# Design review: a helical minibinder for a Parabacteroides methyltransferase

The target is methylated-DNA--[protein]-cysteine S-methyltransferase from Parabacteroides, a member of a family that repairs alkylated DNA.

Target sequence: MKDSVSIQIKEIRPDELSAYCHGLTITYGCATSLFGPLLVAYVPDGICYLSFVDDNLEEQLKELKNSWPGATLSPETQQQTQTLLSLLQETNSEIPILSVCLSGTDLQRQVWKALLQVHKGETTSYTQIAQTVGRPKAVRAVASAIGKNPVSWIIPCHRILHKDGSLSGYRWNAKRKQQLLDWERTK

The site centres on the target's strand from Tyr28 to Ser33 and the loop that follows, leading to Pro37. Around them lie target residues 53 to 58 and 73 to 77, along with the helical faces carrying Gln82 and Gln179. The binder, 66 residues long, meets this surface with two helices.

Starting binder: NSEKEEILRFLDREMRKVLRSQRRLSDAFSKSRGAISEEDYKEAADALDKEFNVLMKLYHEVEAAQ

A model of the two together, with the target as the first chain:
Amino acid sequence: MKDSVSIQIKEIRPDELSAYCHGLTITYGCATSLFGPLLVAYVPDGICYLSFVDDNLEEQLKELKNSWPGATLSPETQQQTQTLLSLLQETNSEIPILSVCLSGTDLQRQVWKALLQVHKGETTSYTQIAQTVGRPKAVRAVASAIGKNPVSWIIPCHRILHKDGSLSGYRWNAKRKQQLLDWERTK
Amino acid sequence: NSEKEEILRFLDREMRKVLRSQRRLSDAFSKSRGAISEEDYKEAADALDKEFNVLMKLYHEVEAAQ
């Protein structure tokens, strides 16, 4: 089973973050996916945030701003987020290329990139991701990094399960995680 | 300032209402077992998204106003 999109990653290391955020405007939008409403945000180098929206939109925007200190948040003026959802949800004749921009600790970025190796229709365990990033004894820290994934769905934290196959809590509820996994199996 | 804060609270409440409707629509679609087509779902979702995005724009404009 092939992935629906191809991901290009731009990383902003901690020592680069202050300069990157100088004069930075982050645009954001909300659109309703097959699995519920999403908040998506963008920097010039790509998508920097994607998460399902719960009752705590204000906290999500604060989390976003904390990840990019000093940036100005502005609502999108075009239907960029609806266009993104169309690319994610529809069968495309050619696999689109999406640019994603990640900030965070070295461990976080390492873990998030490792998640990209878990392809559509596959699942793996938190323990296996810890092994993949060379930290087999730090499963709790790796799980924490997975839970802080800034770009859900695109960086596929929903494909990570406990070893017994049970769903874990993460940014969105277990029902939504199962719905997305089931949907990916049939597309 | 008190009026600005009052308007912002009103807009926040309205955005939360739309958000609940978006979530309920998604849940209804999932539970419908095909009775709601994807096309009809997308049309309903687009209408709610438009309302939400207008409210967000208004909130931003009021927040930025002097």
């Amino acid at each position: 089973m092939k992935d629906s999109v191809s991901i290009q990653i731009k990383e902003i290391r901690p020592d680069e973050l202050s300069a990157y955020c100088h004069g930075l405007t982050i645009t954001y939008g909300c659109a309703t996916s097959l699995f519920g409403p999403l908040l998506v945000a963008y920097v010039p180098d790509g998508i920097c945030y994607l998460s399902f929206v719960d009752d705590n939109l204000e906290e999500q925007l604060k989390e976003l701003k904390n990840s990019w200190p000093g940036a100005t948040l502005s609502p999108e003026t075009q239907q960029q987020t609806q266009t993104l959802l169309s690319l994610l949800q529809e069968t495309n004749s050619e696999i689109p290329i999406l640019s994603v921009c990640l900030s965070g600790t070295d461990l976080q970025r390492q873990v998030w990139k490792a998640l990209l190796q878990v392809h559509k229709g596959e699942t793996t365990s938190y323990t296996q991701i810890a092994q993949t990033v060379g930290r087999p004894k730090a499963v709790r820290a790796v799980a924490s990094a997975i839970g802080k994934n800034p770009v859900s769905w695109i960086i596929p934290c929903h494909r990570i399960l406990h070893k017994d196959g049970s769903l874990s809590g993460y940014r969105w509820n277990a029902k939504r995680k199962q719905q997305l996994l089931d949907w990916e199996r049939t597309k | 300032n008190s009026e600005k804060e009052e308007i912002l609270r009103f807009l926040d409440r309205e955005m939360r209402k739309v958000l609940r409707s978006q979530r309920r629509l998604s849940d209804a679609f999932s539970k419908s077992r095909g009775a709601i087509s994807e096309e009809d779902y997308k049309e309903a979702a687009d209408a709610l998204d438009k309302e939400f995005n207008v409210l967000m724009k208004l909130y931003h404009e009021v927040e930025a106003a002097q």

Every structure and binding effect described here is computed, not measured. Each step makes one swap in the incumbent, the best design so far, and is judged against it.

## 1. Aspartate 49 to asparagine

Following this swap, the complex is predicted to be much less stable. Asp49, on the binder's second helix, hydrogen-bonds to both the backbone and side chain of target Thr32. Asn49 keeps only the backbone bond, and binder Gln22 also loses its bond to Thr32. An amide of nearly the same shape apparently cannot replace the carboxylate in this network.

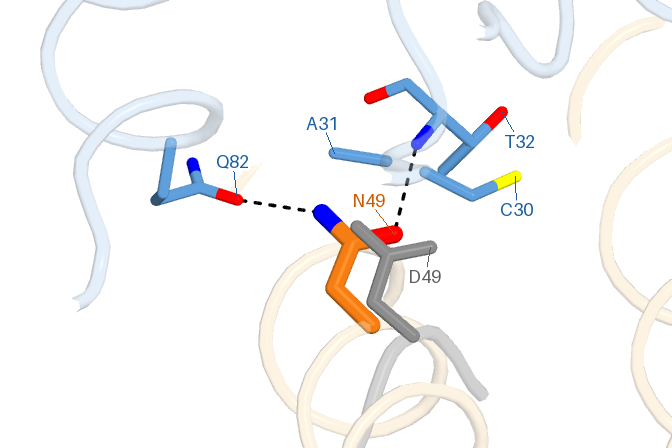
Aspartate 49 to asparagine beside target Ala31 and Thr32, with the old side chain gray, the new one orange and target residues blue. Each close-up shows one of several predicted models, with close polar atoms joined by dashes; some don't hold up in repeat predictions, and the text doesn't count them.

## 2. Aspartate 49 to glutamate

Glutamate here makes a much worse binder in the prediction. It still rests against target Ala31 but forms no hydrogen bond to Thr32. Charge alone is evidently insufficient: the extra methylene probably carries the carboxylate out of position.

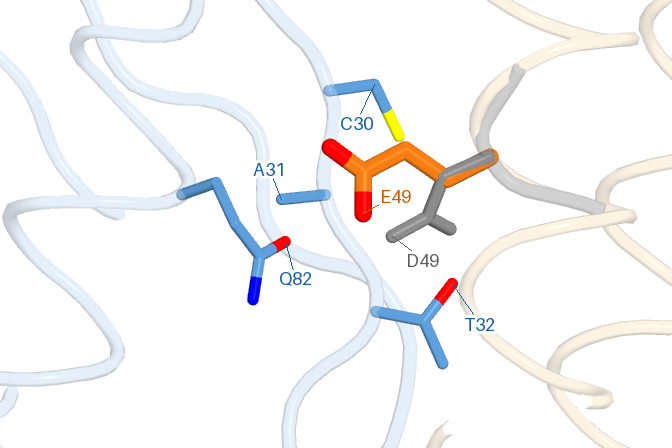
Aspartate 49 to glutamate, with target Ala31 and Thr32.

## 3. Alanine 45 to leucine

The leucine variant shows far poorer predicted binding. Binder Ala45, a turn from Asp49, sits against target Thr32. With leucine, no reliable bound arrangement emerges, so crowding of this close approach is a plausible but unconfirmed cause.

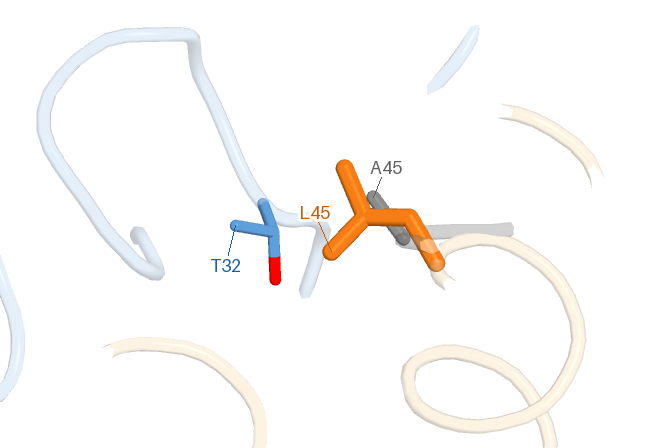
Alanine 45 to leucine, with target Thr32.

## 4. Aspartate 49 to methionine

With methionine at 49, predicted binding goes down sharply. The binder cannot be placed with confidence, leaving no new contacts to inspect. Methionine cannot reproduce aspartate's hydrogen bonds to target Thr32, and together the swaps here suggest that both short reach and a carboxylate matter.

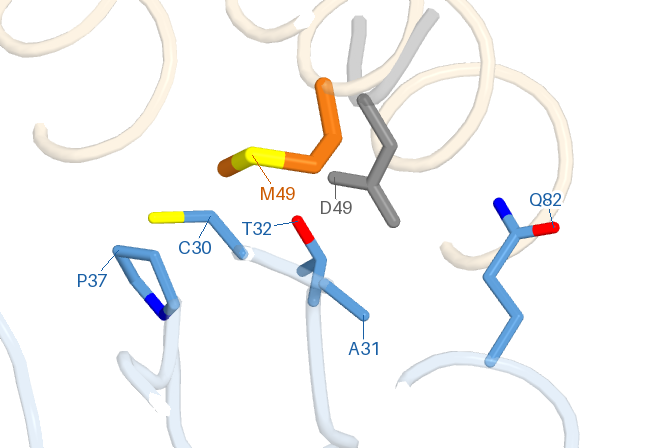
Aspartate 49 to methionine, with target Ala31 and Thr32.

## 5. Glutamine 22 to phenylalanine

This swap greatly weakens the modelled interaction. Gln22, on the binder's first helix, hydrogen-bonds to target Thr32 and lies against Pro37. The ring touches both but gives up the bond, while binder Arg23 loses contact with Pro37 and binder Ser26 loses its bond to target Gly36. A rigid, bulky group may unsettle the neighbouring helix turn.

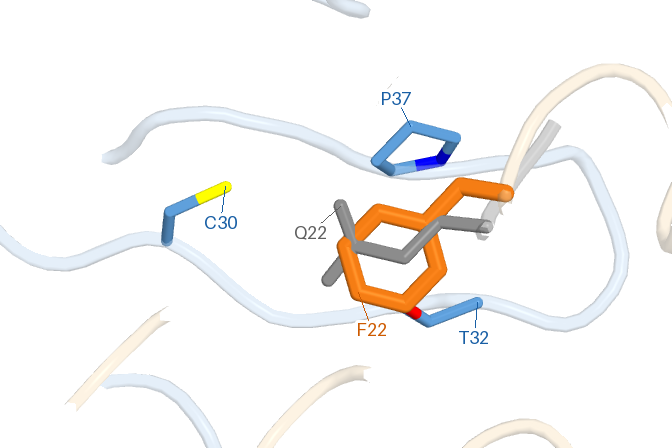
Glutamine 22 to phenylalanine, with target Thr32 and Pro37.

## 6. Tyrosine 41 to phenylalanine

For this variant, predicted affinity improves, and it becomes the incumbent. The ring, on the second helix, still covers target Ser33 and Leu34 but no longer hydrogen-bonds to the Ser33 backbone. Binder Ser26 now bonds to that backbone, and Gln22 settles against target Thr32. Removing the hydroxyl may let the first helix fit more closely. The salt bridge from binder Asp27 to target Lys175 disappears, so it seems dispensable.

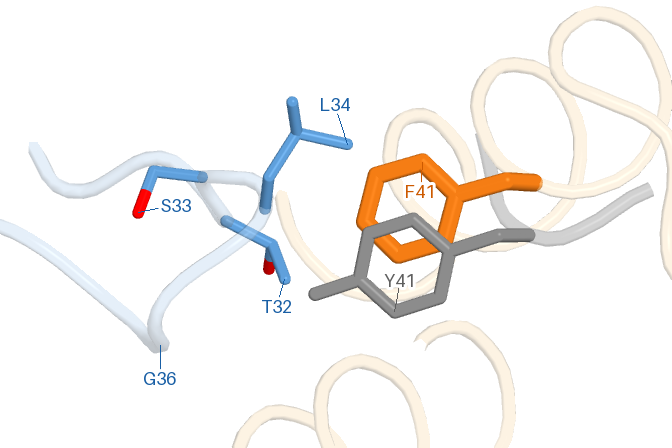
Tyrosine 41 to phenylalanine, with target Ser33 and Leu34.

## 7. Glutamine 22 to arginine

After this swap, the modelled complex is less stable. Arg22 keeps the hydrogen bond to target Thr32 and reaches Cys30 and Ala31, bonding to the Cys30 backbone. These added contacts do not explain the decline, though confining a large, charged group could be costly.

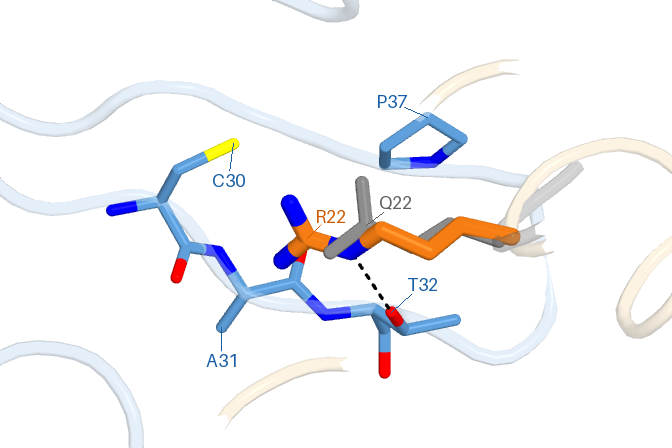
Glutamine 22 to arginine, with target Cys30, Ala31, Thr32 and Pro37.

## 8. Histidine 60 to tyrosine

Tyrosine at 60 gives a better predicted binder and is carried forward. In the incumbent, His60, near the end of the second helix, touches only target Pro75, whereas Tyr60 spans Ser74 and Pro75. Aromatic rings pack well against proline, and the broader coverage probably helps.

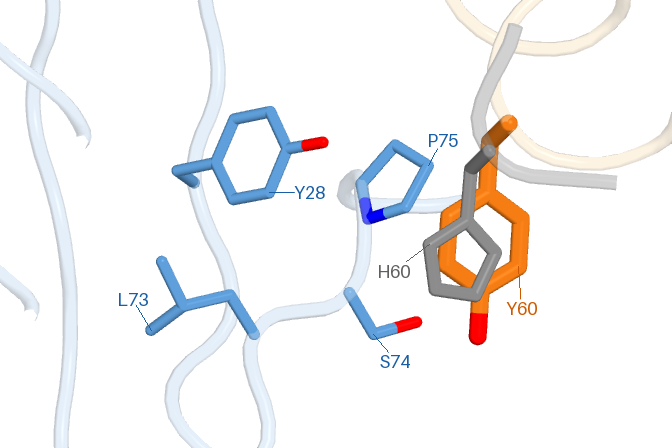
Histidine 60 to tyrosine, with target Ser74 and Pro75.

## 9. Arginine 23 to glutamine

The glutamine variant shows essentially unchanged predicted binding, so the incumbent stays. Arg23, on the first helix, forms a salt bridge with target Asp55 and a hydrogen bond to the Asp54 backbone. Gln23 bonds instead to target Arg176 and the Phe35 backbone, still touching Pro37. The new polar partners appear to compensate for the old.

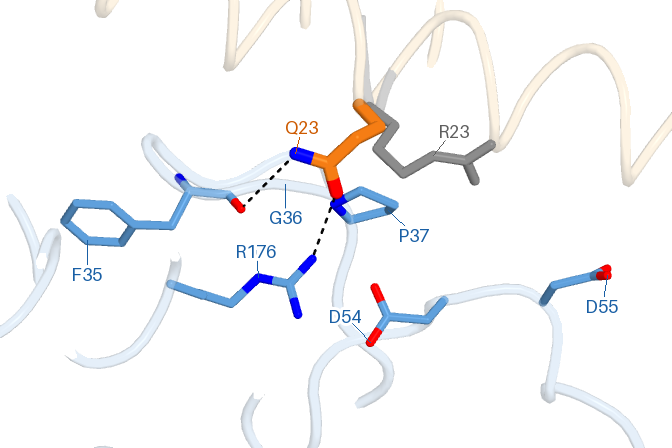
Arginine 23 to glutamine, with target Phe35, Pro37, Asp54, Asp55 and Arg176.

## 10. Aspartate 46 to asparagine

With asparagine at 46, predicted binding goes down. Asp46, on the second helix, only grazes target Gln82, while Asn46 hydrogen-bonds to it. Across the interface, binder Leu19 loses target Asn56 and binder Arg23 loses its bond to Asp54. The contacts offer no clear cause, but the added bond brings no net benefit.

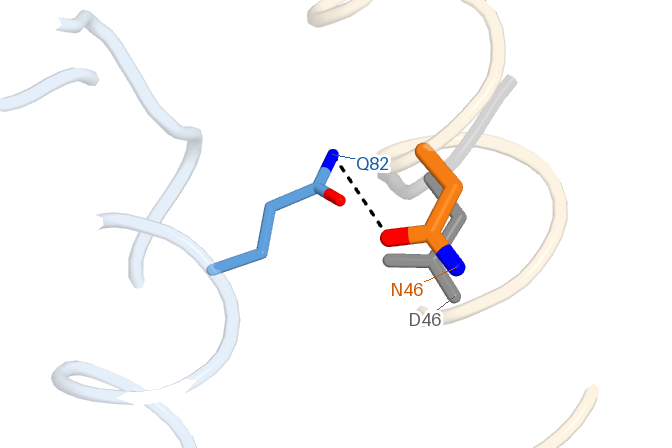
Aspartate 46 to asparagine, with target Gln82.

## 11. Methionine 15 to tryptophan

This swap is predicted to weaken the interaction greatly. Met15, on the first helix, just brushes target Leu57. Trp15 packs against it, while binder Leu19 loses target Asn56. That small exchange hardly explains so large a drop; the indole may disturb the binder's own helix packing.

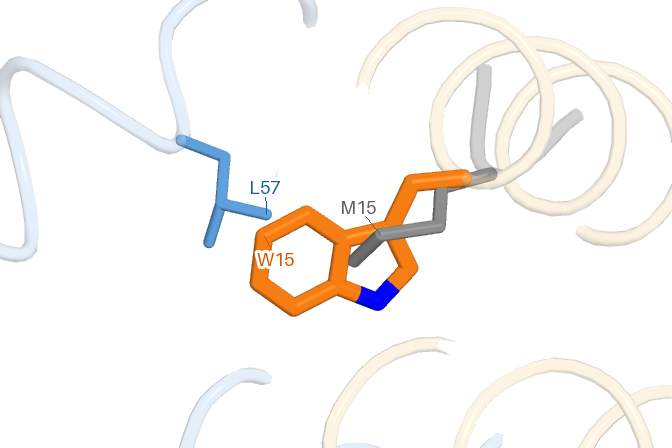
Methionine 15 to tryptophan, with target Leu57.

## 12. Arginine 23 to glutamate

For the glutamate variant, computed affinity declines. Glu23 gives up arginine's contacts with target Pro37, Asp54 and Asp55 and puts a negative charge near Asp54. Since neutral glutamine is tolerated, repulsion and the lack of replacement bonds are likelier causes than the missing positive charge.

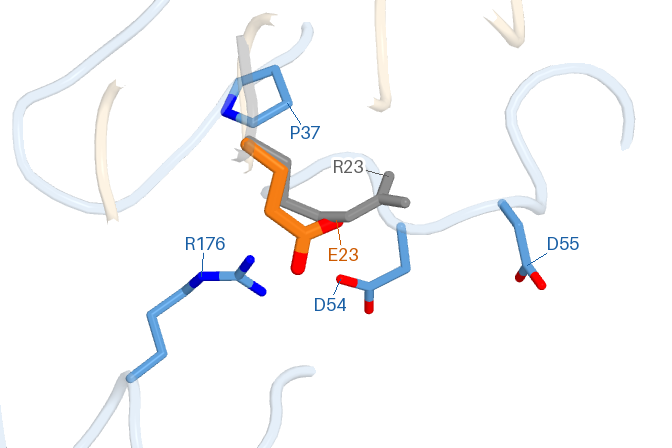
Arginine 23 to glutamate, with target Pro37, Asp54 and Asp55.

## 13. Serine 26 to asparagine

Following this swap, the complex is expected to be less stable. Binder Ser26 hydrogen-bonds to the backbone of target Ser33 and Gly36 and nestles against Phe35. Asn26 bonds to Ser33 and Leu34 instead, and binder Gln22 loses its packing against target Thr32. The small hydroxyl seems to fit this loop better than a longer amide.

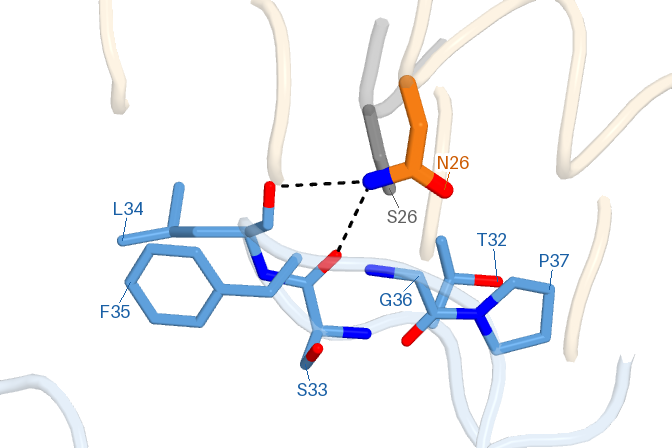
Serine 26 to asparagine, with target residues Thr32 through Pro37.

## 14. Glutamate 38 to phenylalanine

Phenylalanine at 38 yields a better binder in the model and joins the incumbent. Glu38, early in the second helix, forms a salt bridge with target Lys187. Phe38 trades that for packing on target Leu34 and Glu90, and binder Lys57 gains contact with target Pro75. Covering Leu34 alongside binder Phe29 and Phe41 is probably worth more than a peripheral ion pair.

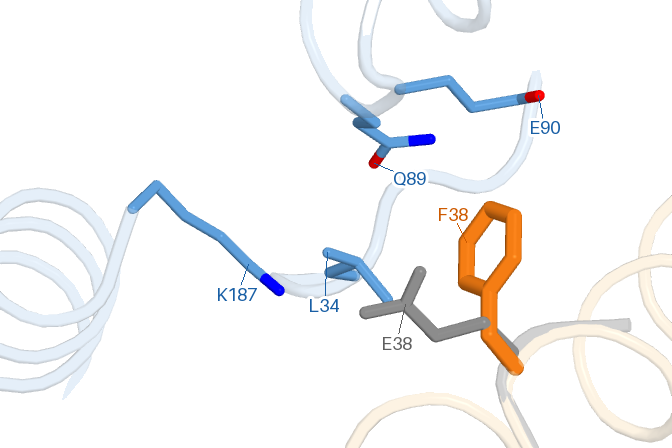
Glutamate 38 to phenylalanine, with target Leu34, Glu90 and Lys187.

## 15. Glutamine 22 to methionine

The methionine variant shows about the same predicted binding and is not kept. Met22 packs against target Thr32 and Pro37 without glutamine's hydrogen bond, so that bond appears optional. Given the phenylalanine and arginine results on earlier incumbents, this position seems to prefer a flexible, uncharged side chain of moderate size.

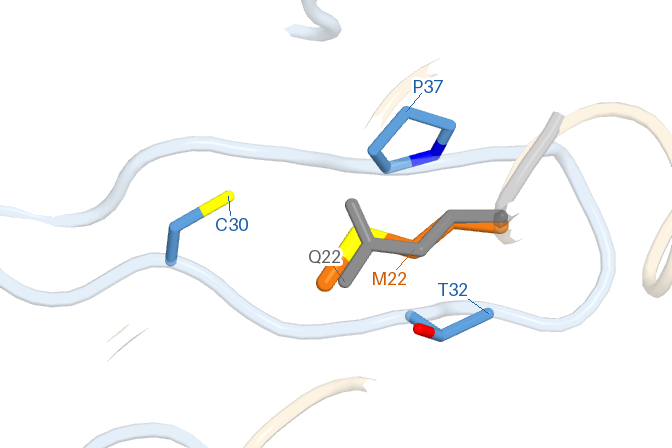
Glutamine 22 to methionine, with target Thr32 and Pro37.

## 16. Phenylalanine 29 to tyrosine

With tyrosine at 29, predicted binding stays put, and the incumbent stands. Either ring, late in the first helix, lies against target Leu34. The added hydroxyl finds no target partner, and a new hydrogen bond from binder Lys42 to target Ser86 brings no evident gain.

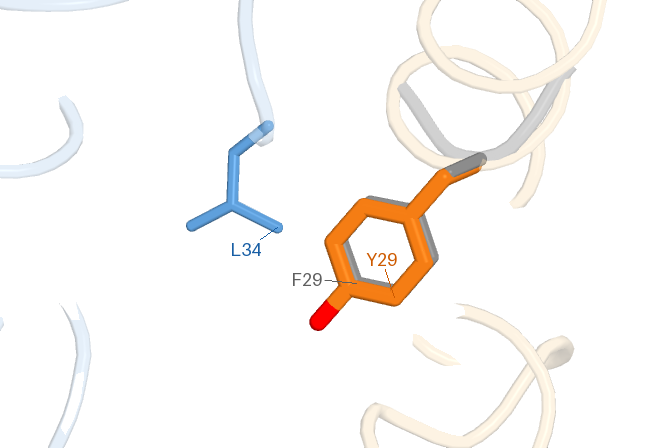
Phenylalanine 29 to tyrosine, with target Leu34.

## 17. Phenylalanine 52 to methionine

This swap leaves the modelled interaction about as strong as before and is not adopted. Phe52, on the second helix, touches target Cys30 and Leu57. Met52 keeps only Cys30, but binder Leu19 now reaches Leu57, which may make up the difference.

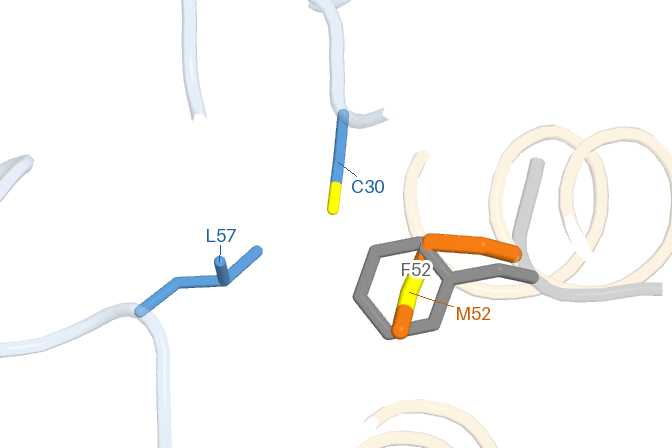
Phenylalanine 52 to methionine, with target Cys30 and Leu57.

## The resulting design

The best design combines tyrosine 41 to phenylalanine, histidine 60 to tyrosine and glutamate 38 to phenylalanine. It is predicted to bind far better than the starting design, with a confidently modelled interface.

Final binder: NSEKEEILRFLDREMRKVLRSQRRLSDAFSKSRGAISFEDFKEAADALDKEFNVLMKLYYEVEAAQ

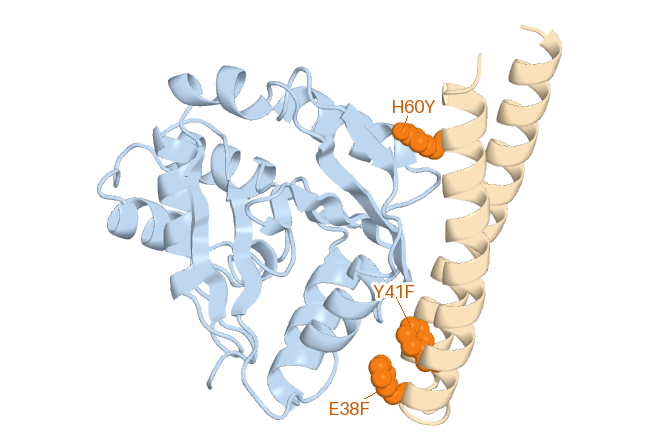
The final complex, with the target pale blue, the binder pale orange and side chains that differ from the start as orange spheres.

## What this target wants

The predictions favor a closely fitted centre around target Thr32. Binder position 49 needs aspartate's short carboxylate, 45 does best as a small alanine, and 22 takes glutamine or methionine. At binder position 26, serine suits the backbone of the adjoining target loop.

Farther out, they favor aromatic packing: phenylalanine at binder positions 38 and 41 and either phenylalanine or tyrosine at 29 around target Leu34, plus tyrosine at 60 over target Ser74 and Pro75. Binder position 52 accepts phenylalanine or methionine, and 23 accepts arginine or glutamine.

The predictions argue against added bulk at binder positions 15, 22, 26 and 45, asparagine at 46, and negative charge at 23, beside target Asp54. An added hydrogen bond or salt bridge is not in itself a reason to expect tighter binding.